Changes to a Helical Minibinder Against CheY

The target is chemotaxis protein CheY from Archaea.

Target sequence: MKKQKLLIVDDEPLNVELIEKNLSKDYEVIKASTGIEALTKVVRTRPDIVLLDIMMPNMNGYAVCKEIKNNWKDMPIPILVISPLKEREDKMKAIEAGADDFIIDPVDMRELDARVKSLLMLKHHEKPDITPVLNSTNPSSNIAFLAPLTIDCT

Starting binder sequence, 71 residues: NPPPLTPDEWQELLLIAFRKFAAIMRERGEAPLSEIRAEIRAKIREQTQGKVSPENIESVLDFFMEALRNQ

Here is the predicted structure of the unmutated complex.
């Protein structure tokens, strides 16, 4: 099975390097450093998941998230938003833009791995049954806006 | 001399450019960059109906096309 494509959107080269080093073993990593570069690369490469840093110059990261969701409604691309956790307001903006999950900067690589896997499993999940949630995790500071998996899958 | 674009106007024009680019790719799969630029220019002129100067339109196109060229 070919590696799934993961787009990292972040204007900080050191952040990108660290995340890529952690993920390139399991994923084909694609990079964008601006919002418009991210949007055009989503069209051209059709990634399986997007890691989106909200804190970018030149273009509102929430607008990028919203635009991706609007363009791929039939086959949605999961978006994991990376943001400094400062206020509940930041989480609400991510939810309103259509983010599928949220991770707090600085990124914990184990948490990143788990959330990426969880979102990719939800993308393919279609069985309605009652089984234990495979990716059930203890709450972190951002668990509130991601609904747990329903009883219809594992 | 045309007034400079506000940040909100800049973002709006970039999104028009992106949406036209996405439509081109959806319909044709690929196109020469010169064709993409020309079609985006026409779309921006259509949607803004003269509210945006040709100079400001070209500035947005330069920025957008640079993002495509680096892929």
């Amino acid at each position: 099975m070919k590696k799934q494509k993961l787009l990292i959107v972040d204007d900080e080269p050191l952040n990108v390097e660290l995340i890529e080093k952690n993920l390139s073993k399991d994923y084909e990593v694609i990079k964008a450093s601006t919002g418009i570069e991210a949007l055009t690369k989503v069209v051209r490469t059709r990634p399986d998941i997007v890691l989106l840093d909200i804190m970018m110059p030149n273009m509102n990261g929430y607008a990028v998230c919203k635009e991706i969701k609007n363009n791929w409604k039939d086959m949605p691309i999961p978006i994991l938003v990376i943001s400094p956790l400062k206020e509940r307001e930041d989480k609400m903006k991510a939810i309103e833009a259509g983010a599928d999950d949220f991770i707090i900067d600085p990124v914990d690589m184990r948490e990143l791995d788990a959330r990426v896997k969880s979102l990719l499993m939800l993308k393919h999940h279609e069985k309605p049954d009652i089984t234990p949630v495979l990716n059930s995790t203890n709450p972190s500071s951002n668990i509130a806006f991601l609904a747990p998996l329903t009883i219809d899958c594992t | 001399n045309p007034p400079p674009l506000t940040p909100d106007e800049w973002q709006e024009l970039l999104l028009i450019a992106f949406r036209k680019f996405a439509a081109i790719m959806r319909e044709r799969g690929e196109a020469p960059l010169s064709e993409i630029r020309a079609e985006i220019r026409a779309k921006i002129r259509e949607q803004t109906q003269g509210k945006v100067s040709p100079e400001n339109i070209e500035s947005v196109l330069d920025f957008f096309m640079e993002a495509l060229r680096n892929q």

Structures and outcomes alike are computed here, not measured, so the effects on binding, however plausible, remain predictions.

The first trial starts from the starting design, which serves as the incumbent, the best design so far. It makes two changes in the binder's first helix: Q to N at position 11 and F to W at position 18. Q11 packs on the target's M59, and its side chain hydrogen-bonds to the backbone of N60. F18 lies against L39, T40, V43 and E67 of the target. The pair scores below the incumbent, which stays as it was. N11 keeps both of the old contacts and adds packing on N60, while W18 gains I36 but gives up T40. The whole pose shifts, and nearby binder residues pay for it: F21 loses T40 and V43, and M25 loses V43. A new hydrogen bond from W10 to the backbone of N58 does not make up the difference. The bulkier tryptophan may be what displaces the helix, but with two changes made together the blame cannot be assigned.

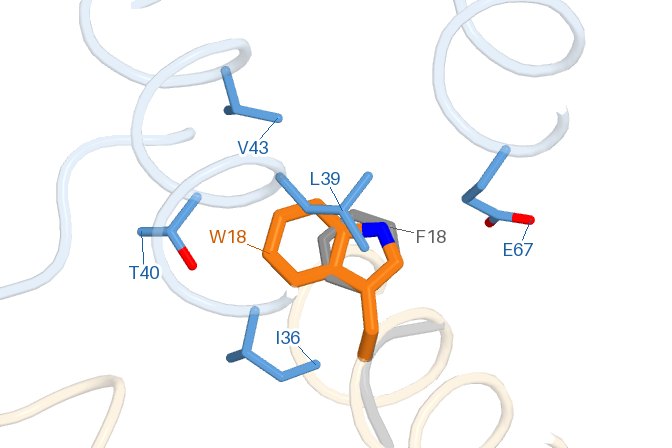
F18W, with the old side chain in gray, the new one in orange and the target's I36, L39, T40, V43 and E67 in blue. Throughout, dashed lines are the polar contacts of just the one model drawn; a bond that most other predictions lack is treated as absent in the text.

The second trial makes a single change, F to I at position 18. The old residue is the same phenylalanine, in contact with L39, T40, V43 and E67. This change is strongly disfavored by the calculation, and F18 stays. With isoleucine in place the model no longer settles on a pose it can trust, so there are no new contacts to read. Isoleucine is greasy too, but it is smaller and lacks the aromatic ring, so it probably fills this site too poorly to anchor the helix.

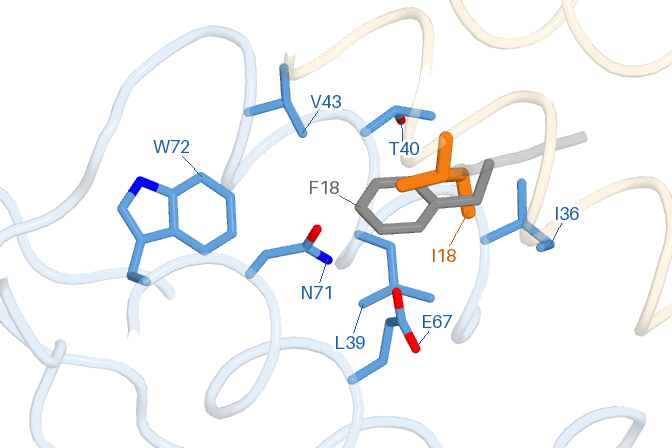
F18I, shown with the target's I36, L39, T40, V43, E67, N71 and W72.

The third trial changes L to R at position 15, also in the first helix, where the leucine packs on the target's E67. The modelled interface deteriorates badly, and the incumbent holds. Arginine does what its charge suggests: it stays on E67 and forms a salt bridge with it. Yet around it Q11 loses its hydrogen bond to the backbone of N60, L14 loses M59, and F18 loses T40. E67 is already paired with the binder's R19, so a second positive charge probably adds little to set against those losses.

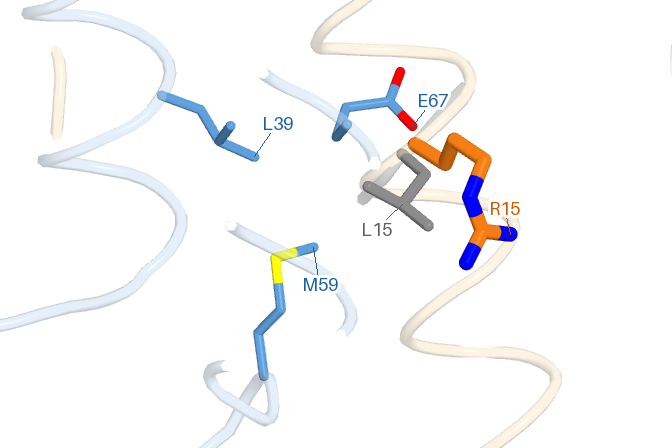
L15R, shown with the target's L39, M59 and E67.

The fourth trial changes F to M at position 21 and Q to L at position 71. F21, in the first helix, packs on T40, V43 and R44. Q71, the binder's last residue, sits in a loop, hydrogen-bonds to T40 and packs on K41 and R44. The double change scores far below the incumbent and is dropped. M21 holds on to T40 alone. L71 still lies against T40, K41 and R44 but cannot replace the hydrogen bond, and F18 loses T40 as well. A slim, flexible methionine seems a weak substitute for an aromatic ring, and leucine a weak one for a polar side chain, though this trial cannot separate the two.

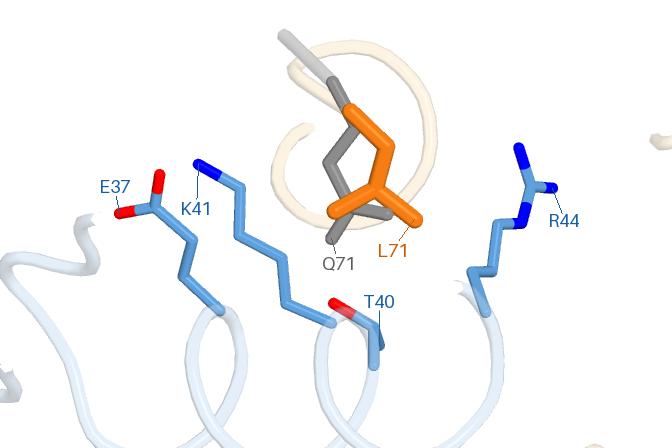
Q71L, shown with the target's E37, T40, K41 and R44.

The fifth trial changes R to Q at position 26, toward the end of the first helix, where the arginine only grazes the target's N71. The result is level with the incumbent, which is kept. Q26 makes no lasting contact with the target. Since the arginine had so little hold there, losing it would be expected to cost little.

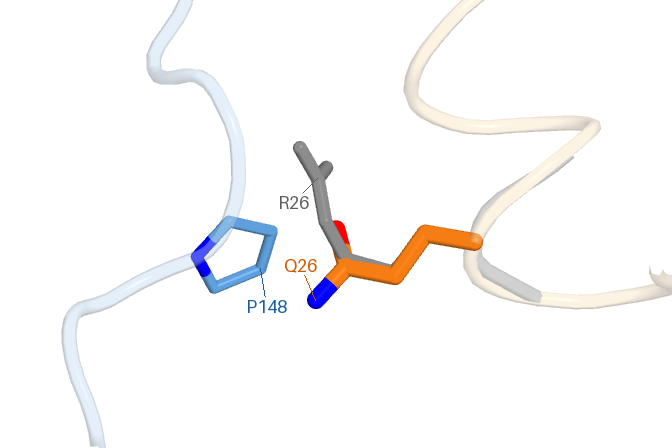
R26Q, shown with the target's P148.

The sixth trial changes M to E at position 25, one residue earlier in the same helix. The methionine packs on V43. This change is favored by the calculation, and the design carrying E25 becomes the incumbent. The glutamate keeps V43, adds packing on R44 and forms a salt bridge with it. The binder's E30, previously without a contact, now packs on R44 and forms a salt bridge too. Opposite charges offer a simple explanation: R44 is positive, and methionine had nothing to offer it.

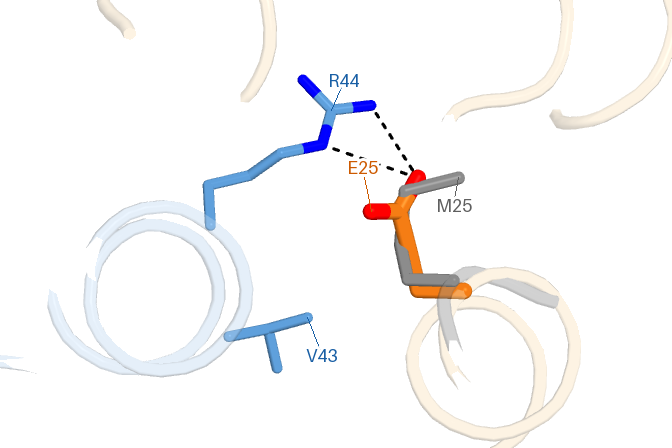
M25E, shown with the target's V43 and R44.

The seventh trial, built on the E25 design, changes S to Q at position 59 and Q to N at position 71. S59, in the third helix, has no steady contact with the target. Q71 now hydrogen-bonds to T40 and packs on T40 and K41. The pair scores about even with the incumbent, and neither change is carried forward. Q59 still reaches nothing on the target. N71 keeps the bond to T40, adds one to the backbone of K41 and packs on R44 as well, while F18 gains I36. The contacts improve on paper, and they do not explain why the outcome fails to follow.

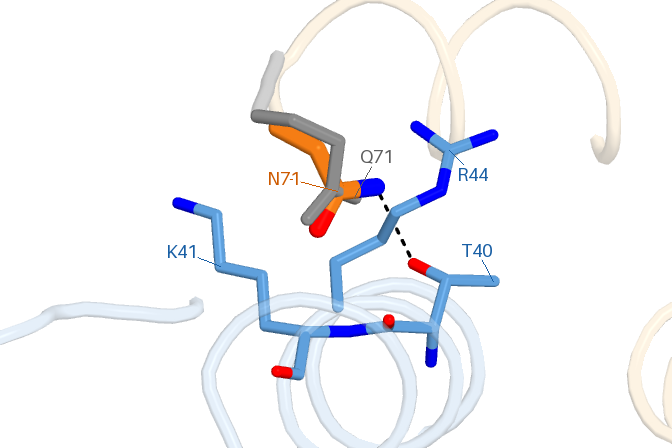
Q71N, shown with the target's T40, K41 and R44.

The eighth trial makes the change from Q to N at position 71 alone. The glutamine's contacts are as before: a hydrogen bond to T40, and packing on T40 and K41. Again the outcome is a tie, and Q71 remains. The asparagine keeps all of these contacts and adds the hydrogen bond to the backbone of K41. Both residues carry the same kind of polar amide group, which may be why the swap is neutral.

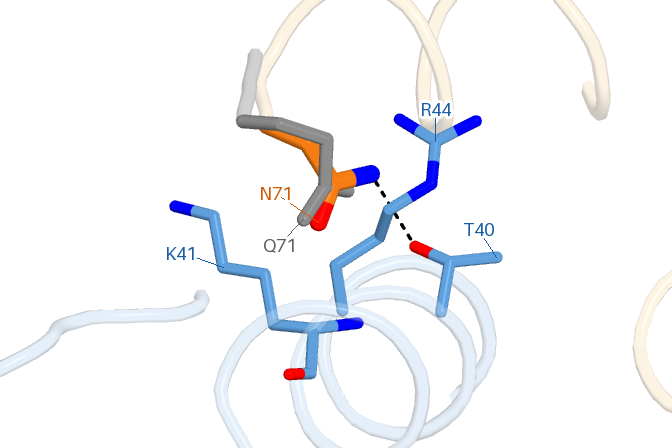
Q71N made alone, shown with the target's T40, K41 and R44.

The ninth trial changes F to L at position 21, where the phenylalanine covers T40, V43 and R44. The new design falls far below the incumbent and is set aside. L21 keeps only V43, and A67 in the third helix loses its packing on E37. Here position 21 is tested by itself, and the likely reason is size: leucine has no ring with which to span all three target residues.

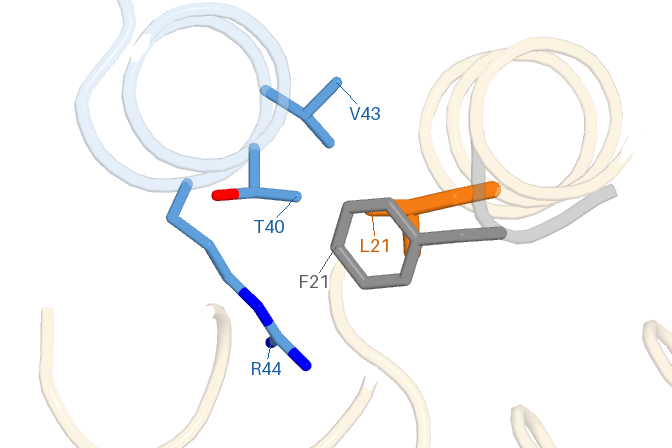
F21L, shown with the target's T40, V43 and R44.

The tenth trial changes A to L at position 22 and Q to N at position 71. A22, in the first helix, only brushes the target's V43 and N71. The binder's Q71 has the same contacts as in the eighth trial. The modelled interface improves, and both changes are carried forward in a new incumbent. L22 now packs on V43, N71 and W72. The binder's N71 hydrogen-bonds to T40 and to the backbone of K41, and it packs on T40, K41 and R44. Elsewhere, R26 gains a hydrogen bond to the backbone of the target's N71 and F63 gains T34, while F18 gives up T40. Because the asparagine alone made no difference on the same background, the gain probably comes from the larger greasy side chain at position 22, or from the two acting together.

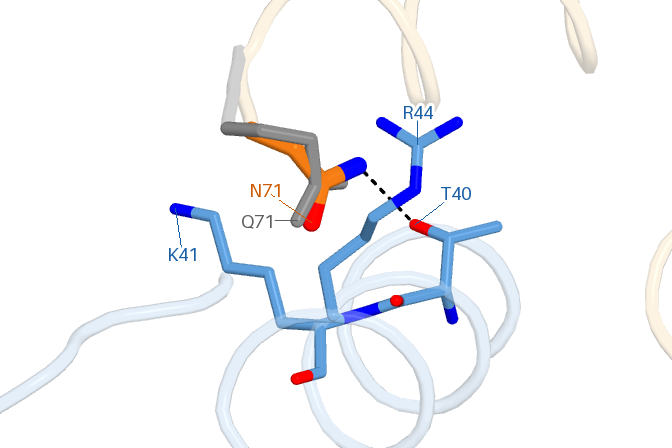
Q71N, made alongside A22L, shown with the target's T40, K41 and R44.

The eleventh trial returns to position 18 and changes F to W by itself. In the current incumbent F18 packs on I36, L39, V43, E67 and W72. The change is strongly disfavored by the calculation, so the phenylalanine stays. W18 touches L39, T40, V43 and E67 but loses I36 and W72. More strikingly, F21 loses all three of its partners, T40, V43 and R44. Q11 gains a hydrogen bond to N60 and L14 gains N58, without rescuing the design. The extra bulk of tryptophan probably disturbs its neighbor.

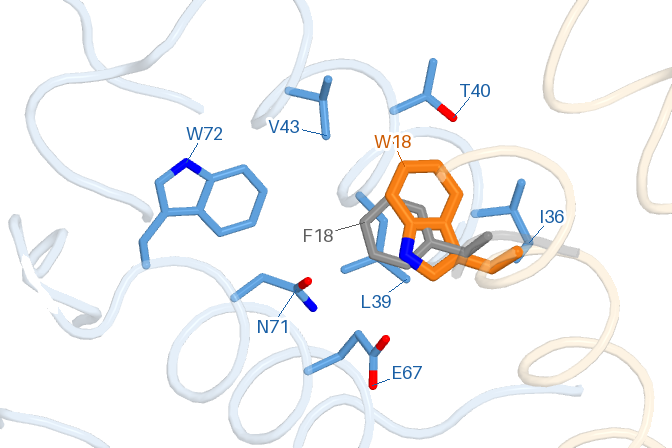
F18W in the later design, shown with the target's I36, L39, T40, V43, E67, N71 and W72.

The twelfth trial changes L to I at position 22 and R to E at position 26. L22 packs on V43, N71 and W72, and R26 hydrogen-bonds to the backbone of the target's N71. Together the changes score below the incumbent, which is retained. I22 touches the same three residues as the leucine did. E26 has no steady contact, so the hydrogen bond is gone, although F18 regains T40. That lost bond is a plausible cause, but a subtler misfit of the isoleucine cannot be ruled out.

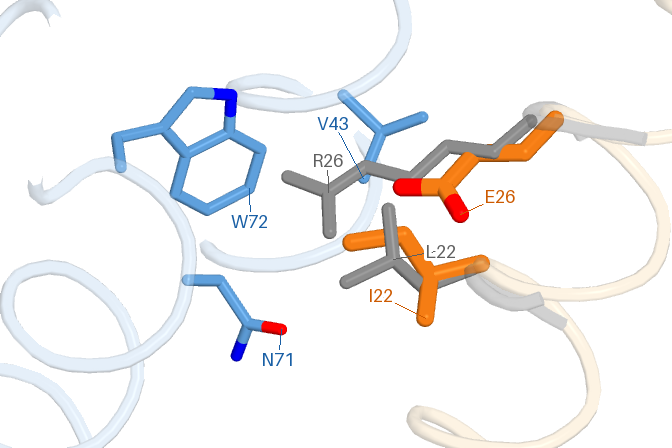
L22I and R26E, shown with the target's V43, N71 and W72.

The thirteenth trial changes F to D at position 63, in the third helix, where the phenylalanine packs on T34 and I36. The outcome is indistinguishable from the incumbent, and F63 is kept. D63 merely grazes I36. Swapping a large greasy ring for a small charged group would be expected to cost something, and the contacts do not show why it doesn't.

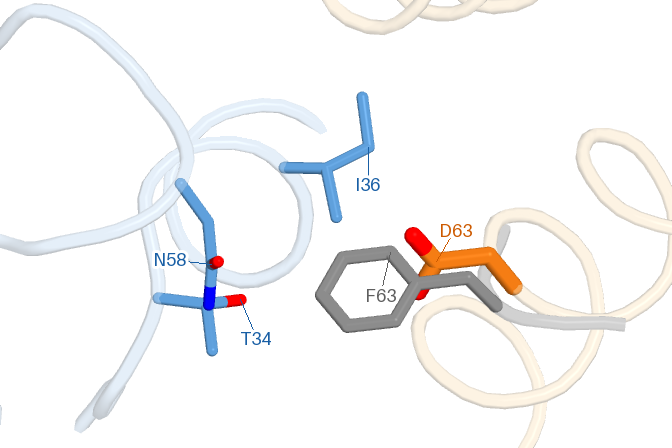
F63D, shown with the target's T34, I36 and N58.

The fourteenth trial changes L to Q at position 68 and N to T at position 71. L68, in the third helix, packs on T40. The binder's N71 has its hydrogen bonds to T40 and to the backbone of K41, and packs on T40, K41 and R44. The modelled interface deteriorates severely, and neither change is kept. Q68 still packs on T40, but T71 keeps only K41 and R44 and loses both hydrogen bonds. E25 no longer packs on R44, and E30 loses its packing and its salt bridge there. Threonine is shorter than asparagine and lacks the amide, which may account for the lost bonds, but this pair alone does not show which change does the harm.

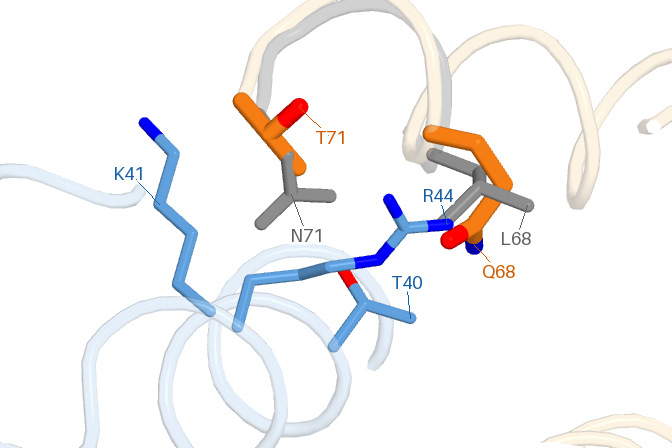
N71T and L68Q, shown with the target's T40, K41 and R44.

The fifteenth trial changes F to H at position 63, again replacing the phenylalanine that packs on T34 and I36. It ends level with the incumbent, and F63 stays. H63 only skims N58. As with aspartate, the packing disappears at no predicted cost, which suggests that this position contributes little.

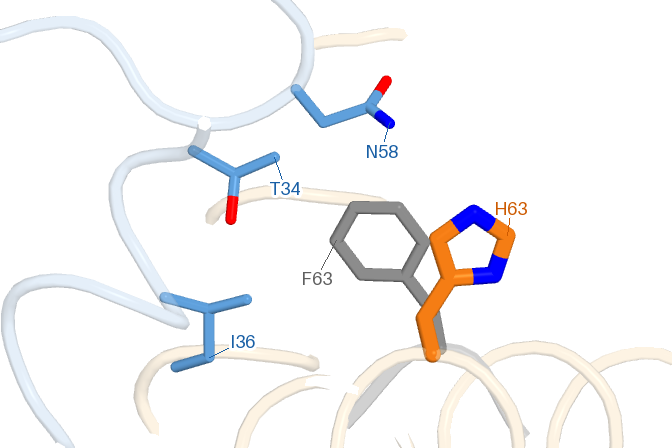
F63H, shown with the target's T34, I36 and N58.

The sixteenth trial makes the change from L to Q at position 68 alone, where the leucine packs on T40. It scores far below the incumbent, which stands. Q68 still packs on T40, yet E25 loses its packing on R44, A67 loses I36, and the binder's N71 loses its hydrogen bond to T40. A polar side chain probably suits this greasy position poorly. The change is damaging enough by itself that the cost of threonine at position 71 remains unknown.

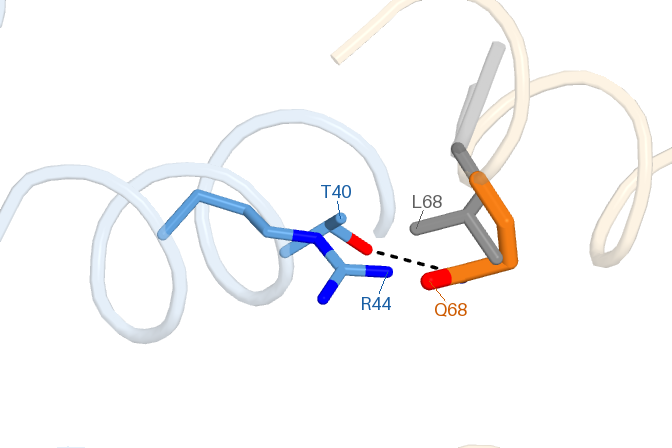
L68Q made alone, shown with the target's T40 and R44.

The overall best is therefore the design from the tenth trial, which differs from the start by M25E, A22L and Q71N and is predicted to be far better than it.

Final binder sequence: NPPPLTPDEWQELLLIAFRKFLAIERERGEAPLSEIRAEIRAKIREQTQGKVSPENIESVLDFFMEALRNN

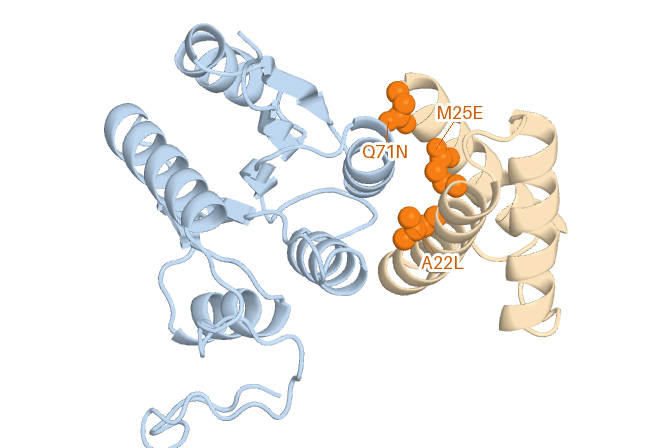
The whole final complex, with the target in pale blue, the binder in pale orange and the side chains that differ from the start as orange spheres.

What the predictions favor for this target is a first helix that presents aromatic rings to the surface around I36, L39, T40, V43 and R44. Position 18 wants phenylalanine: isoleucine fails there, and tryptophan fails alone as well as in company. Position 21 also wants phenylalanine, since leucine alone is costly and methionine did badly in a pair. Position 22 appears to reward a leucine that reaches V43, N71 and W72; isoleucine there is unproven, having been tried only alongside another change. Position 15 should stay greasy, because a salt bridge to E67 did not repay the contacts lost around it. Position 68 needs leucine rather than glutamine.

Charge helps where it meets an unpaired opposite, as glutamate at position 25 does with R44. At position 71 a polar amide is the safe choice. Glutamine and asparagine perform alike, while leucine and threonine appeared only in poor pairs. Position 26 tolerated glutamine before its arginine had a hydrogen bond to the target, and glutamate there remains doubtful. Position 63 is permissive, accepting aspartate or histidine without predicted loss, so it is a place to adjust other properties of the binder. The main things to avoid are shrinking or overfilling the aromatic positions, and judging a change by its own new contact while ignoring what its neighbors lose.